# Interface replacements in a minibinder against the DsbD N-terminal domain-containing protein

The target is a bacterial thiol:disulfide interchange protein DsbD N-terminal domain-containing protein.

Target sequence: MGKLLVCSLGCLLWGVSSSVWSQGFSRPDLFENSPTPDLPKLEFQAALVPEITTPGAETELRIQIVIPTGWHIYSIKPADEFGPEPTRLTLLSNHEIVTPLQESPPVRFYDEAFAQELSIHQYGLELRLRIRVALNHPLGYDKIQANLAYQICDNRICAPLQTQILATPIIVQSDS

Starting minibinder: MSLEERLRAFDEKVDEAIEVLKEYEENPSDKELEEEAEELIDELKEQAKYLKERSLKAPDIVRMVRELHEIYERIKARN

Computed backbone of the complex, before any changes:
Amino acid sequence: MGKLLVCSLGCLLWGVSSSVWSQGFSRPDLFENSPTPDLPKLEFQAALVPEITTPGAETELRIQIVIPTGWHIYSIKPADEFGPEPTRLTLLSNHEIVTPLQESPPVRFYDEAFAQELSIHQYGLELRLRIRVALNHPLGYDKIQANLAYQICDNRICAPLQTQILATPIIVQSDS
Amino acid sequence: MSLEERLRAFDEKVDEAIEVLKEYEENPSDKELEEEAEELIDELKEQAKYLKERSLKAPDIVRMVRELHEIYERIKARN
Repeated sequence: MGKLLVCSLGCLLWGVSSSVWSQGFSRPDLFENSPTPDLPKLEFQAALVPEITTPGAETELRIQIVIPTGWHIYSIKPADEFGPEPTRLTLLSNHEIVTPLQESPPVRFYDEAFAQELSIHQYGLELRLRIRVALNHPLGYDKIQANLAYQICDNRICAPLQTQILATPIIVQSDS
Repeated sequence: MSLEERLRAFDEKVDEAIEVLKEYEENPSDKELEEEAEELIDELKEQAKYLKERSLKAPDIVRMVRELHEIYERIKARN
């Protein structure tokens, strides 16, 4: 009564049966009663460089974001469909966008909560958007407004999607 | 629908997807199971889009859907 499994060296098969569940499927308890953590707040500073402009001139909106230690936000470049919300900036003022939104270099980071490698920002993020002042823009003092959307996460949880309207002065002068 | 109601609906849909995927694993050439699994995964993806912006459990929610999608694809590849 011996089933001799004749598994010589030639029987080493890579495709021998592995369960499709073998790479894991975790089932966290979505209703676990855990204390709600104190969710972080980001700090923002917006500036137009230069702030003094003329109709048709180019200028640059710069946004500095301070991110609390232990938390991160995501690149402006979208992750795949199984990823977090990207950071987004939408110009609300009626000026021409000259170049695509730019971000300070993100880092590749293995995000334990999402169980995948993602592009993130830690500690700080600078966003830059080049614009051209509208030719028909009224002269004088005004504001540049933009909507910032972001999702801030630690290694376990994410805050709900946050939106923030940012404003910074613009001074439009004649070029004559 | 409240966020808690949406989380419960999602969790129930995950249970349905697990059941169908286990049947599909046993019968990988069954086109009806393949289609049923695909529909459940697509519905989970839509629910996850809503939830990932609103729930503290967003990473868990998105990871579960990704893992179920990967399981579906591995079964499909055996066909």

All structures here are computed, so every binding effect is a prediction rather than a measurement.

## Helices 2 and 3 and their connecting loop

If you make p.Pro59Ile/p.Arg63Asp in helix 3 of the starting binder, predicted binding goes down. Ile59 keeps proline's contacts with target Ala113, Ile157 and Cys158 but loses Phe114, and Asp63 gives up arginine's contact with target Ala115. Binder Val62 and Arg66 also lose interactions with Phe114, suggesting that the pair loosens this patch.

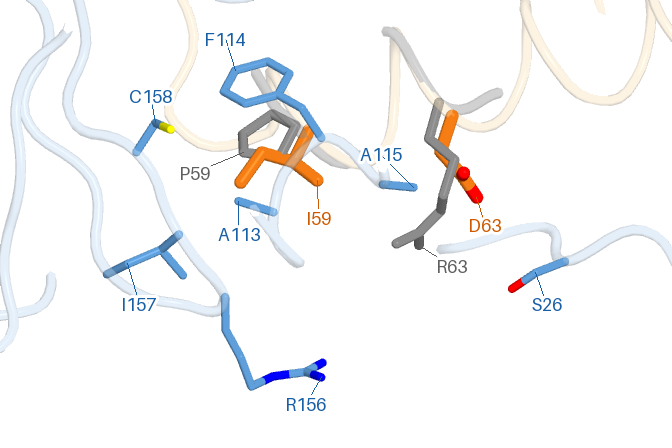
The p.Pro59Ile/p.Arg63Asp sites, with old side chains in gray, new ones in orange and target residues, including Phe114, Ala115 and Ile157, in blue. These views use one predicted model apiece and draw its polar contacts as dashes; the description keeps to bonds found in a majority of the models.

Introduce p.Leu56Met/p.Arg63Thr and what you get is essentially no shift in predicted binding. Binder loop residue 56 trades target Leu39 for Pro37, while Thr63 leaves target Ala115 and only grazes Ala113 and Phe114. Neither original contact appears essential, and the starting design remains the running best.

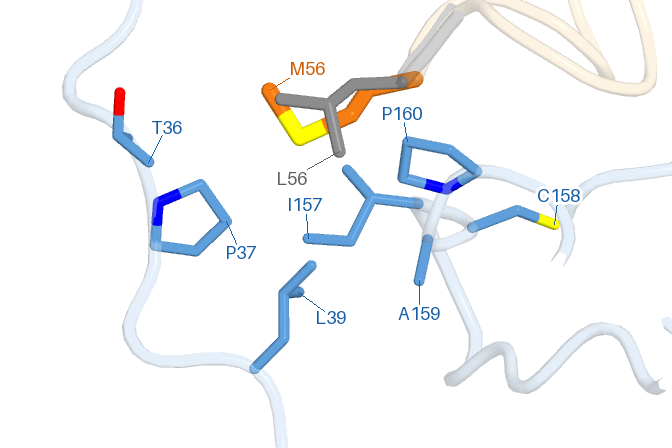
The p.Leu56Met site with target Pro37, Leu39 and Cys158.

According to the structural model, p.Phe10Trp/p.Glu53Tyr decreases binding. In helix 1, Trp10 rests against target Leu30 as phenylalanine does. In helix 2, Tyr53 replaces a like-charge approach to target Glu85 with a hydrogen bond. That looks favorable locally, but binder Arg63 and Arg66 lose interactions with target Ala115, and binder Met64 leaves target Arg27. Neither replacement can be blamed alone.

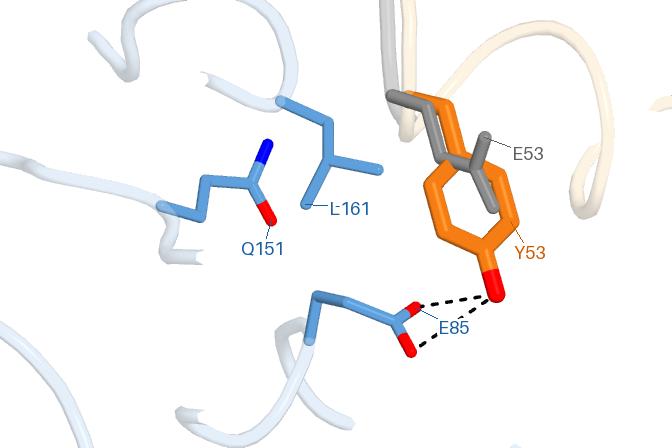
The p.Glu53Tyr site with target Glu85, Gln151 and Leu161.

From what the model says, p.Glu53Lys/p.His69Glu likely enhances binding. Lys53 removes the negative charge beside target Glu85 and preserves the backbone hydrogen bond to Leu161. In helix 3, Glu69 loses histidine's contact with target Phe82 and sits near the similarly charged Glu81. Binder Lys52 gains a hydrogen bond to the Glu81 backbone, and Lys57 a salt bridge to target Glu32. Relief of repulsion at 53 plausibly contributes, though it is not isolated here. Both replacements enter the running best.

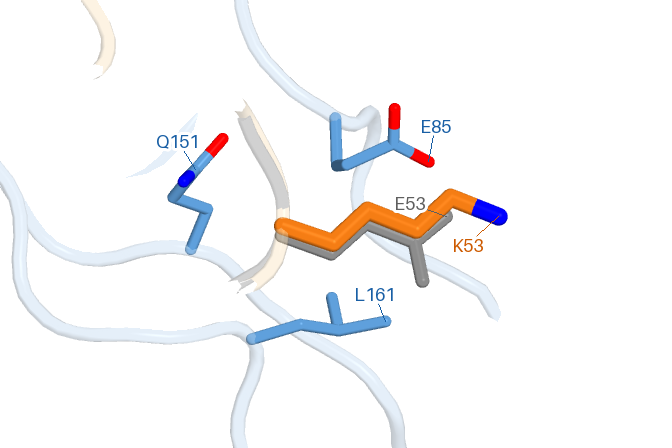
The p.Glu53Lys site with target Glu85, Gln151 and Leu161.

If you make p.Val65Leu in this binder, binding is expected to go down. Either side chain at this helix 3 position lies against target Phe82. Binder Lys52 loses its hydrogen bond to the target's Glu81 backbone, while Arg66 regains one to target Ala115. Leucine may fit these particular surroundings less well, but the contacts give no clear cause.

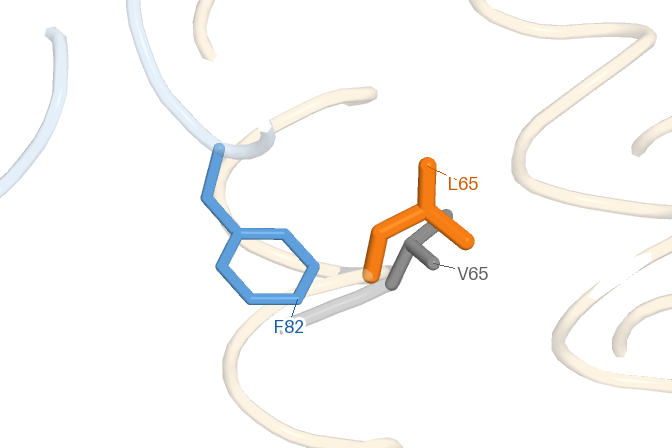
The p.Val65Leu site with target Phe82.

Introduce p.Lys53Arg/p.Arg78Ala and the result is a decline in computed binding. Arg53 retains lysine's charge and its contacts with target Glu85 and Leu161. At the end of helix 3, Ala78 cannot make arginine's hydrogen bond to the target's Ser18 backbone. Binder Glu25 also leaves target Val20, and Lys57 loses its bridge to target Glu32. Either replacement could be responsible, and neither is kept.

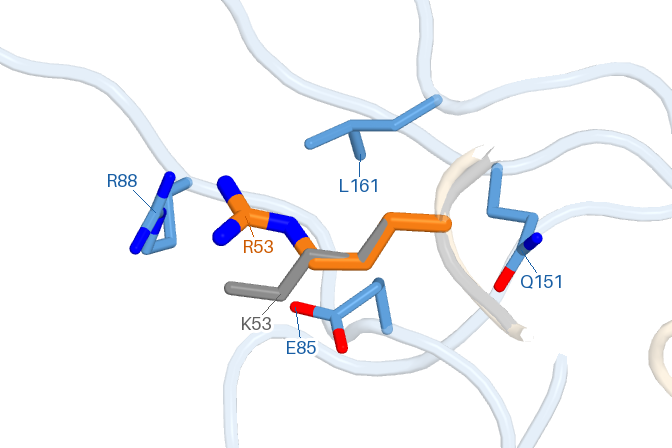
The p.Lys53Arg site, with the old binder superimposed on the new pose, beside target Glu85, Arg88 and Leu161.

## Nonpolar contacts of helix 3 and the loop

According to the structural model, p.Ile61Lys/p.Leu68Met sharply decreases binding. In the running best, Ile61 contacts target Leu30, and Leu68 meets target Trp21 and Phe25. The variant cannot be placed reliably on the target, so its contacts are unknown. Putting a charge into nonpolar surroundings at 61 is a plausible cause, although Met68 may contribute.

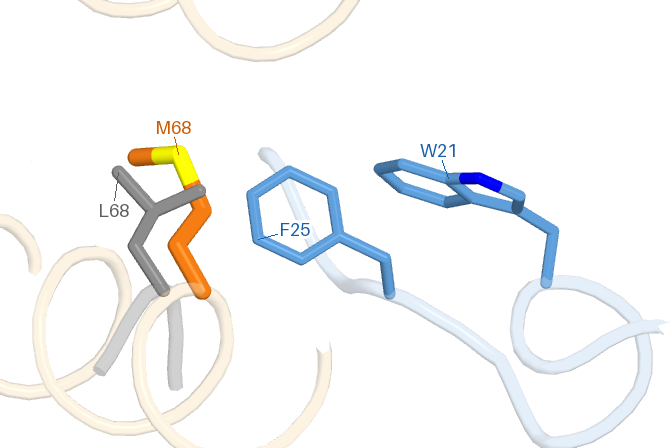
The p.Leu68Met site with target Trp21 and Phe25.

From what the model says, p.Leu56Ile/p.Met64Ile likely has little effect on binding. Binder residue 56 exchanges its contact with target Leu39 for a backbone hydrogen bond to Cys158. The shorter, branched Ile64 still meets target Phe25, Pro28 and Leu30 but no longer reaches Arg27. Gains and losses may cancel, and the pair is not carried forward.

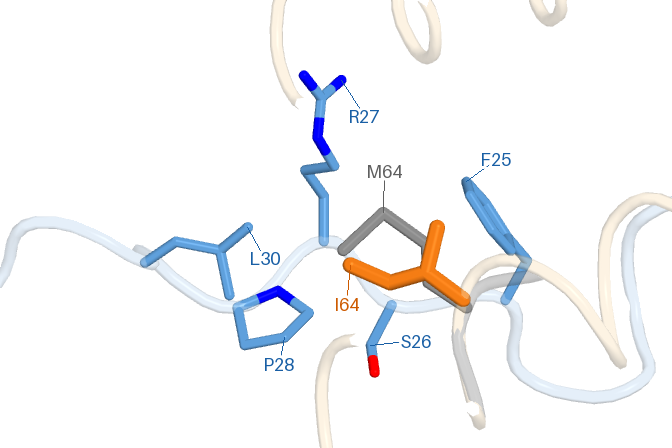
The p.Met64Ile site with target Phe25, Arg27, Pro28 and Leu30.

If you make p.Val62Met, predicted binding goes up. Like valine, Met62 touches target Phe82 and Phe114, and its longer, flexible side chain probably fits the two rings more closely. Binder Leu56 and Arg66 gain hydrogen bonds to the target backbone at Cys158 and Ala115, respectively, while the Lys52 bond to target Glu81 and the Lys57 bridge to target Glu32 disappear. Met62 joins the running best.

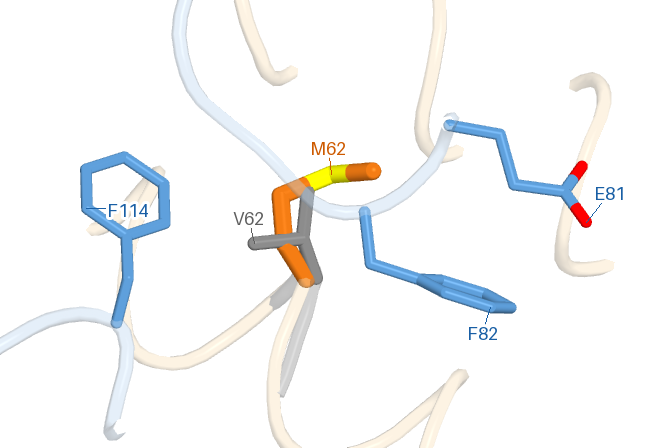
The p.Val62Met site with target Glu81, Phe82 and Phe114.

Introduce p.Val65Leu with Met62 now present and you get no appreciable shift in modeled binding. Residue 65 again keeps its contact with target Phe82. Binder Lys57 recovers its bridge to target Glu32, while Met64 loses target Leu30. The cost of leucine seems to depend on its neighbors, but it helps in neither background, and Val65 stays.

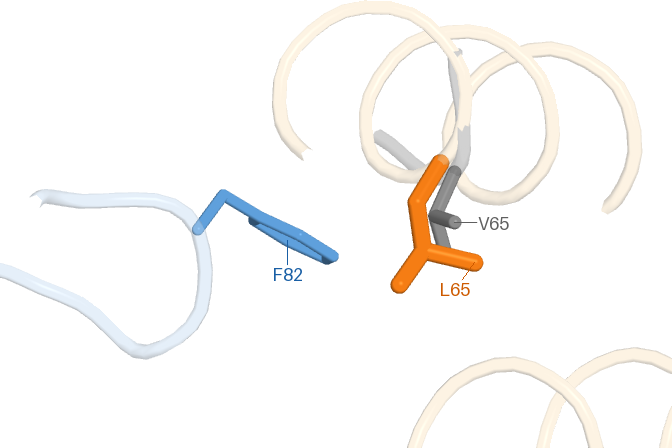
The p.Val65Leu site with target Phe82.

According to the structural model, p.Leu56Gln/p.Arg74Lys leaves binding about the same. Gln56 touches target Ile157 instead of Leu39 and keeps the backbone bond to Cys158, an interaction that uses no side-chain atoms. In helix 3, Lys74 stays against target Val20 but lacks arginine's hydrogen bond to its backbone. Both positions appear tolerant, and the running best is unchanged.

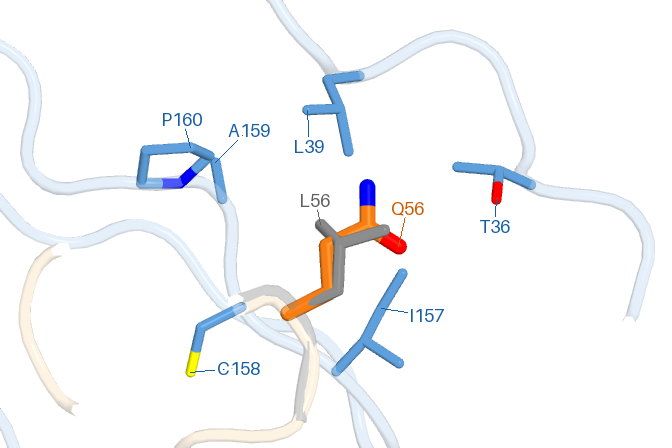
The p.Leu56Gln site with target Leu39, Ile157 and Cys158.

## Helix 1 and the binder's charged contacts

From what the model says, p.Leu7Lys/p.Lys52Glu likely diminishes binding by a large margin. In helix 1, Lys7 keeps leucine's contacts with target Leu30 and Phe31 and adds a hydrogen bond to the Leu30 backbone. In helix 2, Glu52 turns a salt bridge with target Glu85 into a like-charge pairing and loses hydrogen bonds to target Gly83 and Gln151. The binder loop's bond to target Cys158 also goes. The charge reversal is the more plausible cause, though it is not tested alone.

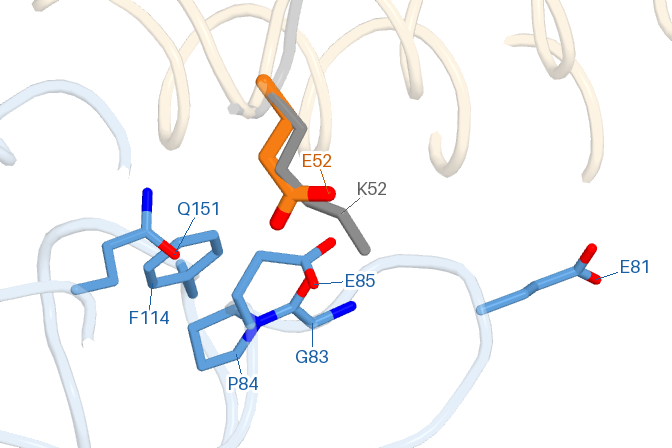
The p.Lys52Glu site with target Gly83, Pro84, Glu85 and Gln151.

If you make p.Val14Trp/p.Leu56Ile in the running best, computed binding goes up. In helix 1, Val14 reaches only target Arg27, whereas the broad ring of Trp14 also reaches Phe25, a contact that binder Ile18 gives up. Ile56 loses target Leu39 but holds the backbone bond to Cys158. Since Ile56 also occurs in an earlier neutral pair, tryptophan may matter more, but this remains an inference. Both replacements are carried forward.

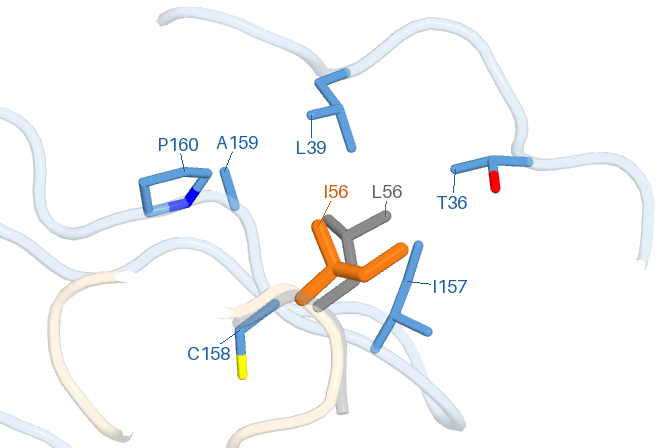
The p.Leu56Ile site with target Leu39, Ile157 and Cys158.

Introduce p.Lys22Glu/p.Arg74Lys and what you get is no real shift in predicted binding. Residue 22 of helix 1 lies against target Trp21 with either charge, suggesting that the contact relies on the side chain's hydrocarbon portion. Lys74 still touches target Val20 but loses arginine's hydrogen bonds to Val20 and Ser22. Binder Ile18 and Leu21 also part from target Trp21. The pair is not kept.

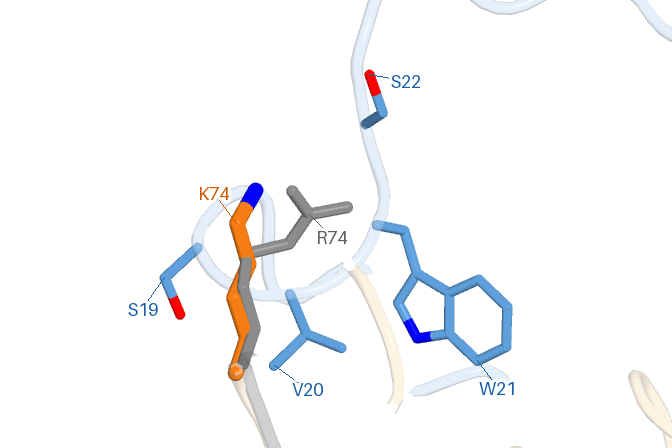
The p.Arg74Lys site with target Val20, Trp21 and Ser22.

According to the structural model, p.Lys57Arg/p.Arg78Leu leaves binding largely unaffected. In the binder loop, Arg57 keeps lysine's contact with target Leu30 and adds hydrogen bonds to the Asp29 and Leu30 backbone. Leu78 only brushes target Val20, which Arg78 rests against. The added bonds bring no net benefit in this pairing, so the running best stands.

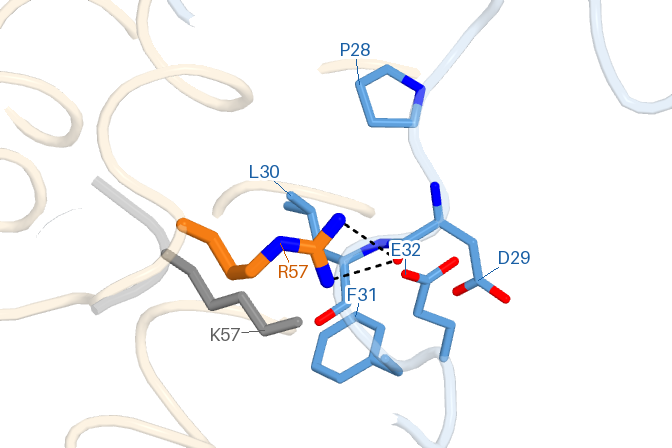
The p.Lys57Arg site with target Asp29, Leu30 and Glu32.

From what the model says, p.Lys53Met likely diminishes binding. Met53 preserves the contacts with target Glu85 and Leu161, including the backbone hydrogen bond, while binder Lys52 loses touch with target Pro84. Methionine is similar to lysine in size but neutral, so a positive charge near Glu85 probably helps even without a direct salt bridge. Lys53 is retained.

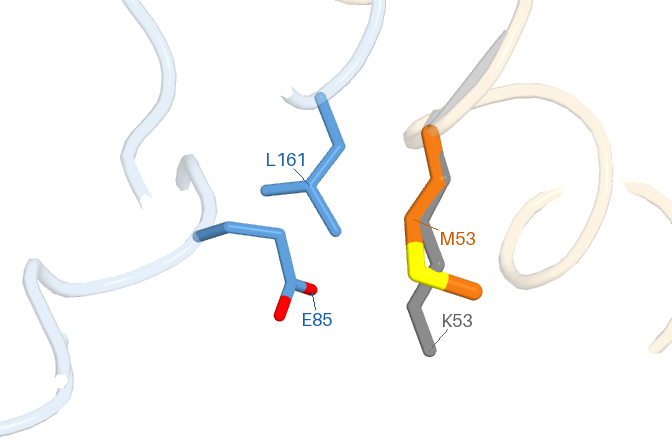
The p.Lys53Met site with target Glu85 and Leu161.

## The whole interface

The overall best design carries p.Val14Trp/p.Glu53Lys/p.Leu56Ile/p.Val62Met/p.His69Glu. It is predicted to bind far better than the starting design, and its interface is modeled with confidence.

Final sequence: MSLEERLRAFDEKWDEAIEVLKEYEENPSDKELEEEAEELIDELKEQAKYLKKRSIKAPDIMRMVRELEEIYERIKARN

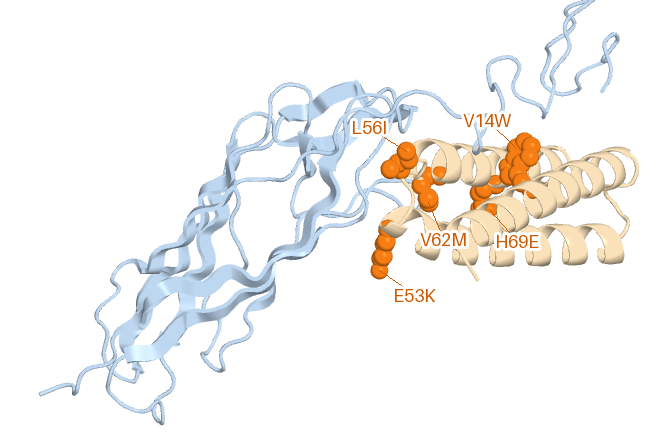
The final complex, with the target in pale blue, the binder in pale orange and side chains that differ from the start as orange spheres.

The predictions favor a binder that presents lysines at 52 and 53 to target Glu85 and covers the target's exposed nonpolar residues. That means a flexible methionine at 62 and a compact valine at 65 against target Phe82, with Met62 and Pro59 also meeting target Phe114. It also means a nonpolar residue at 61 against target Leu30 and, probably, a large aromatic at 14 across target Phe25 and Arg27. Binder Asp11 and Asp15 form salt bridges to Arg27 in both the starting and final designs, though neither is tested.

Binder position 56 accepts several side chains, and 22, 57 and 74 appear tolerant of those tried. The predictions disfavor methionine at 53 and offer no reason to enlarge 65 to leucine. On the evidence of paired replacements, they also disfavor isoleucine at 59 with aspartate at 63 and, most strongly, variants that put an acid at 52 or a lysine at 61.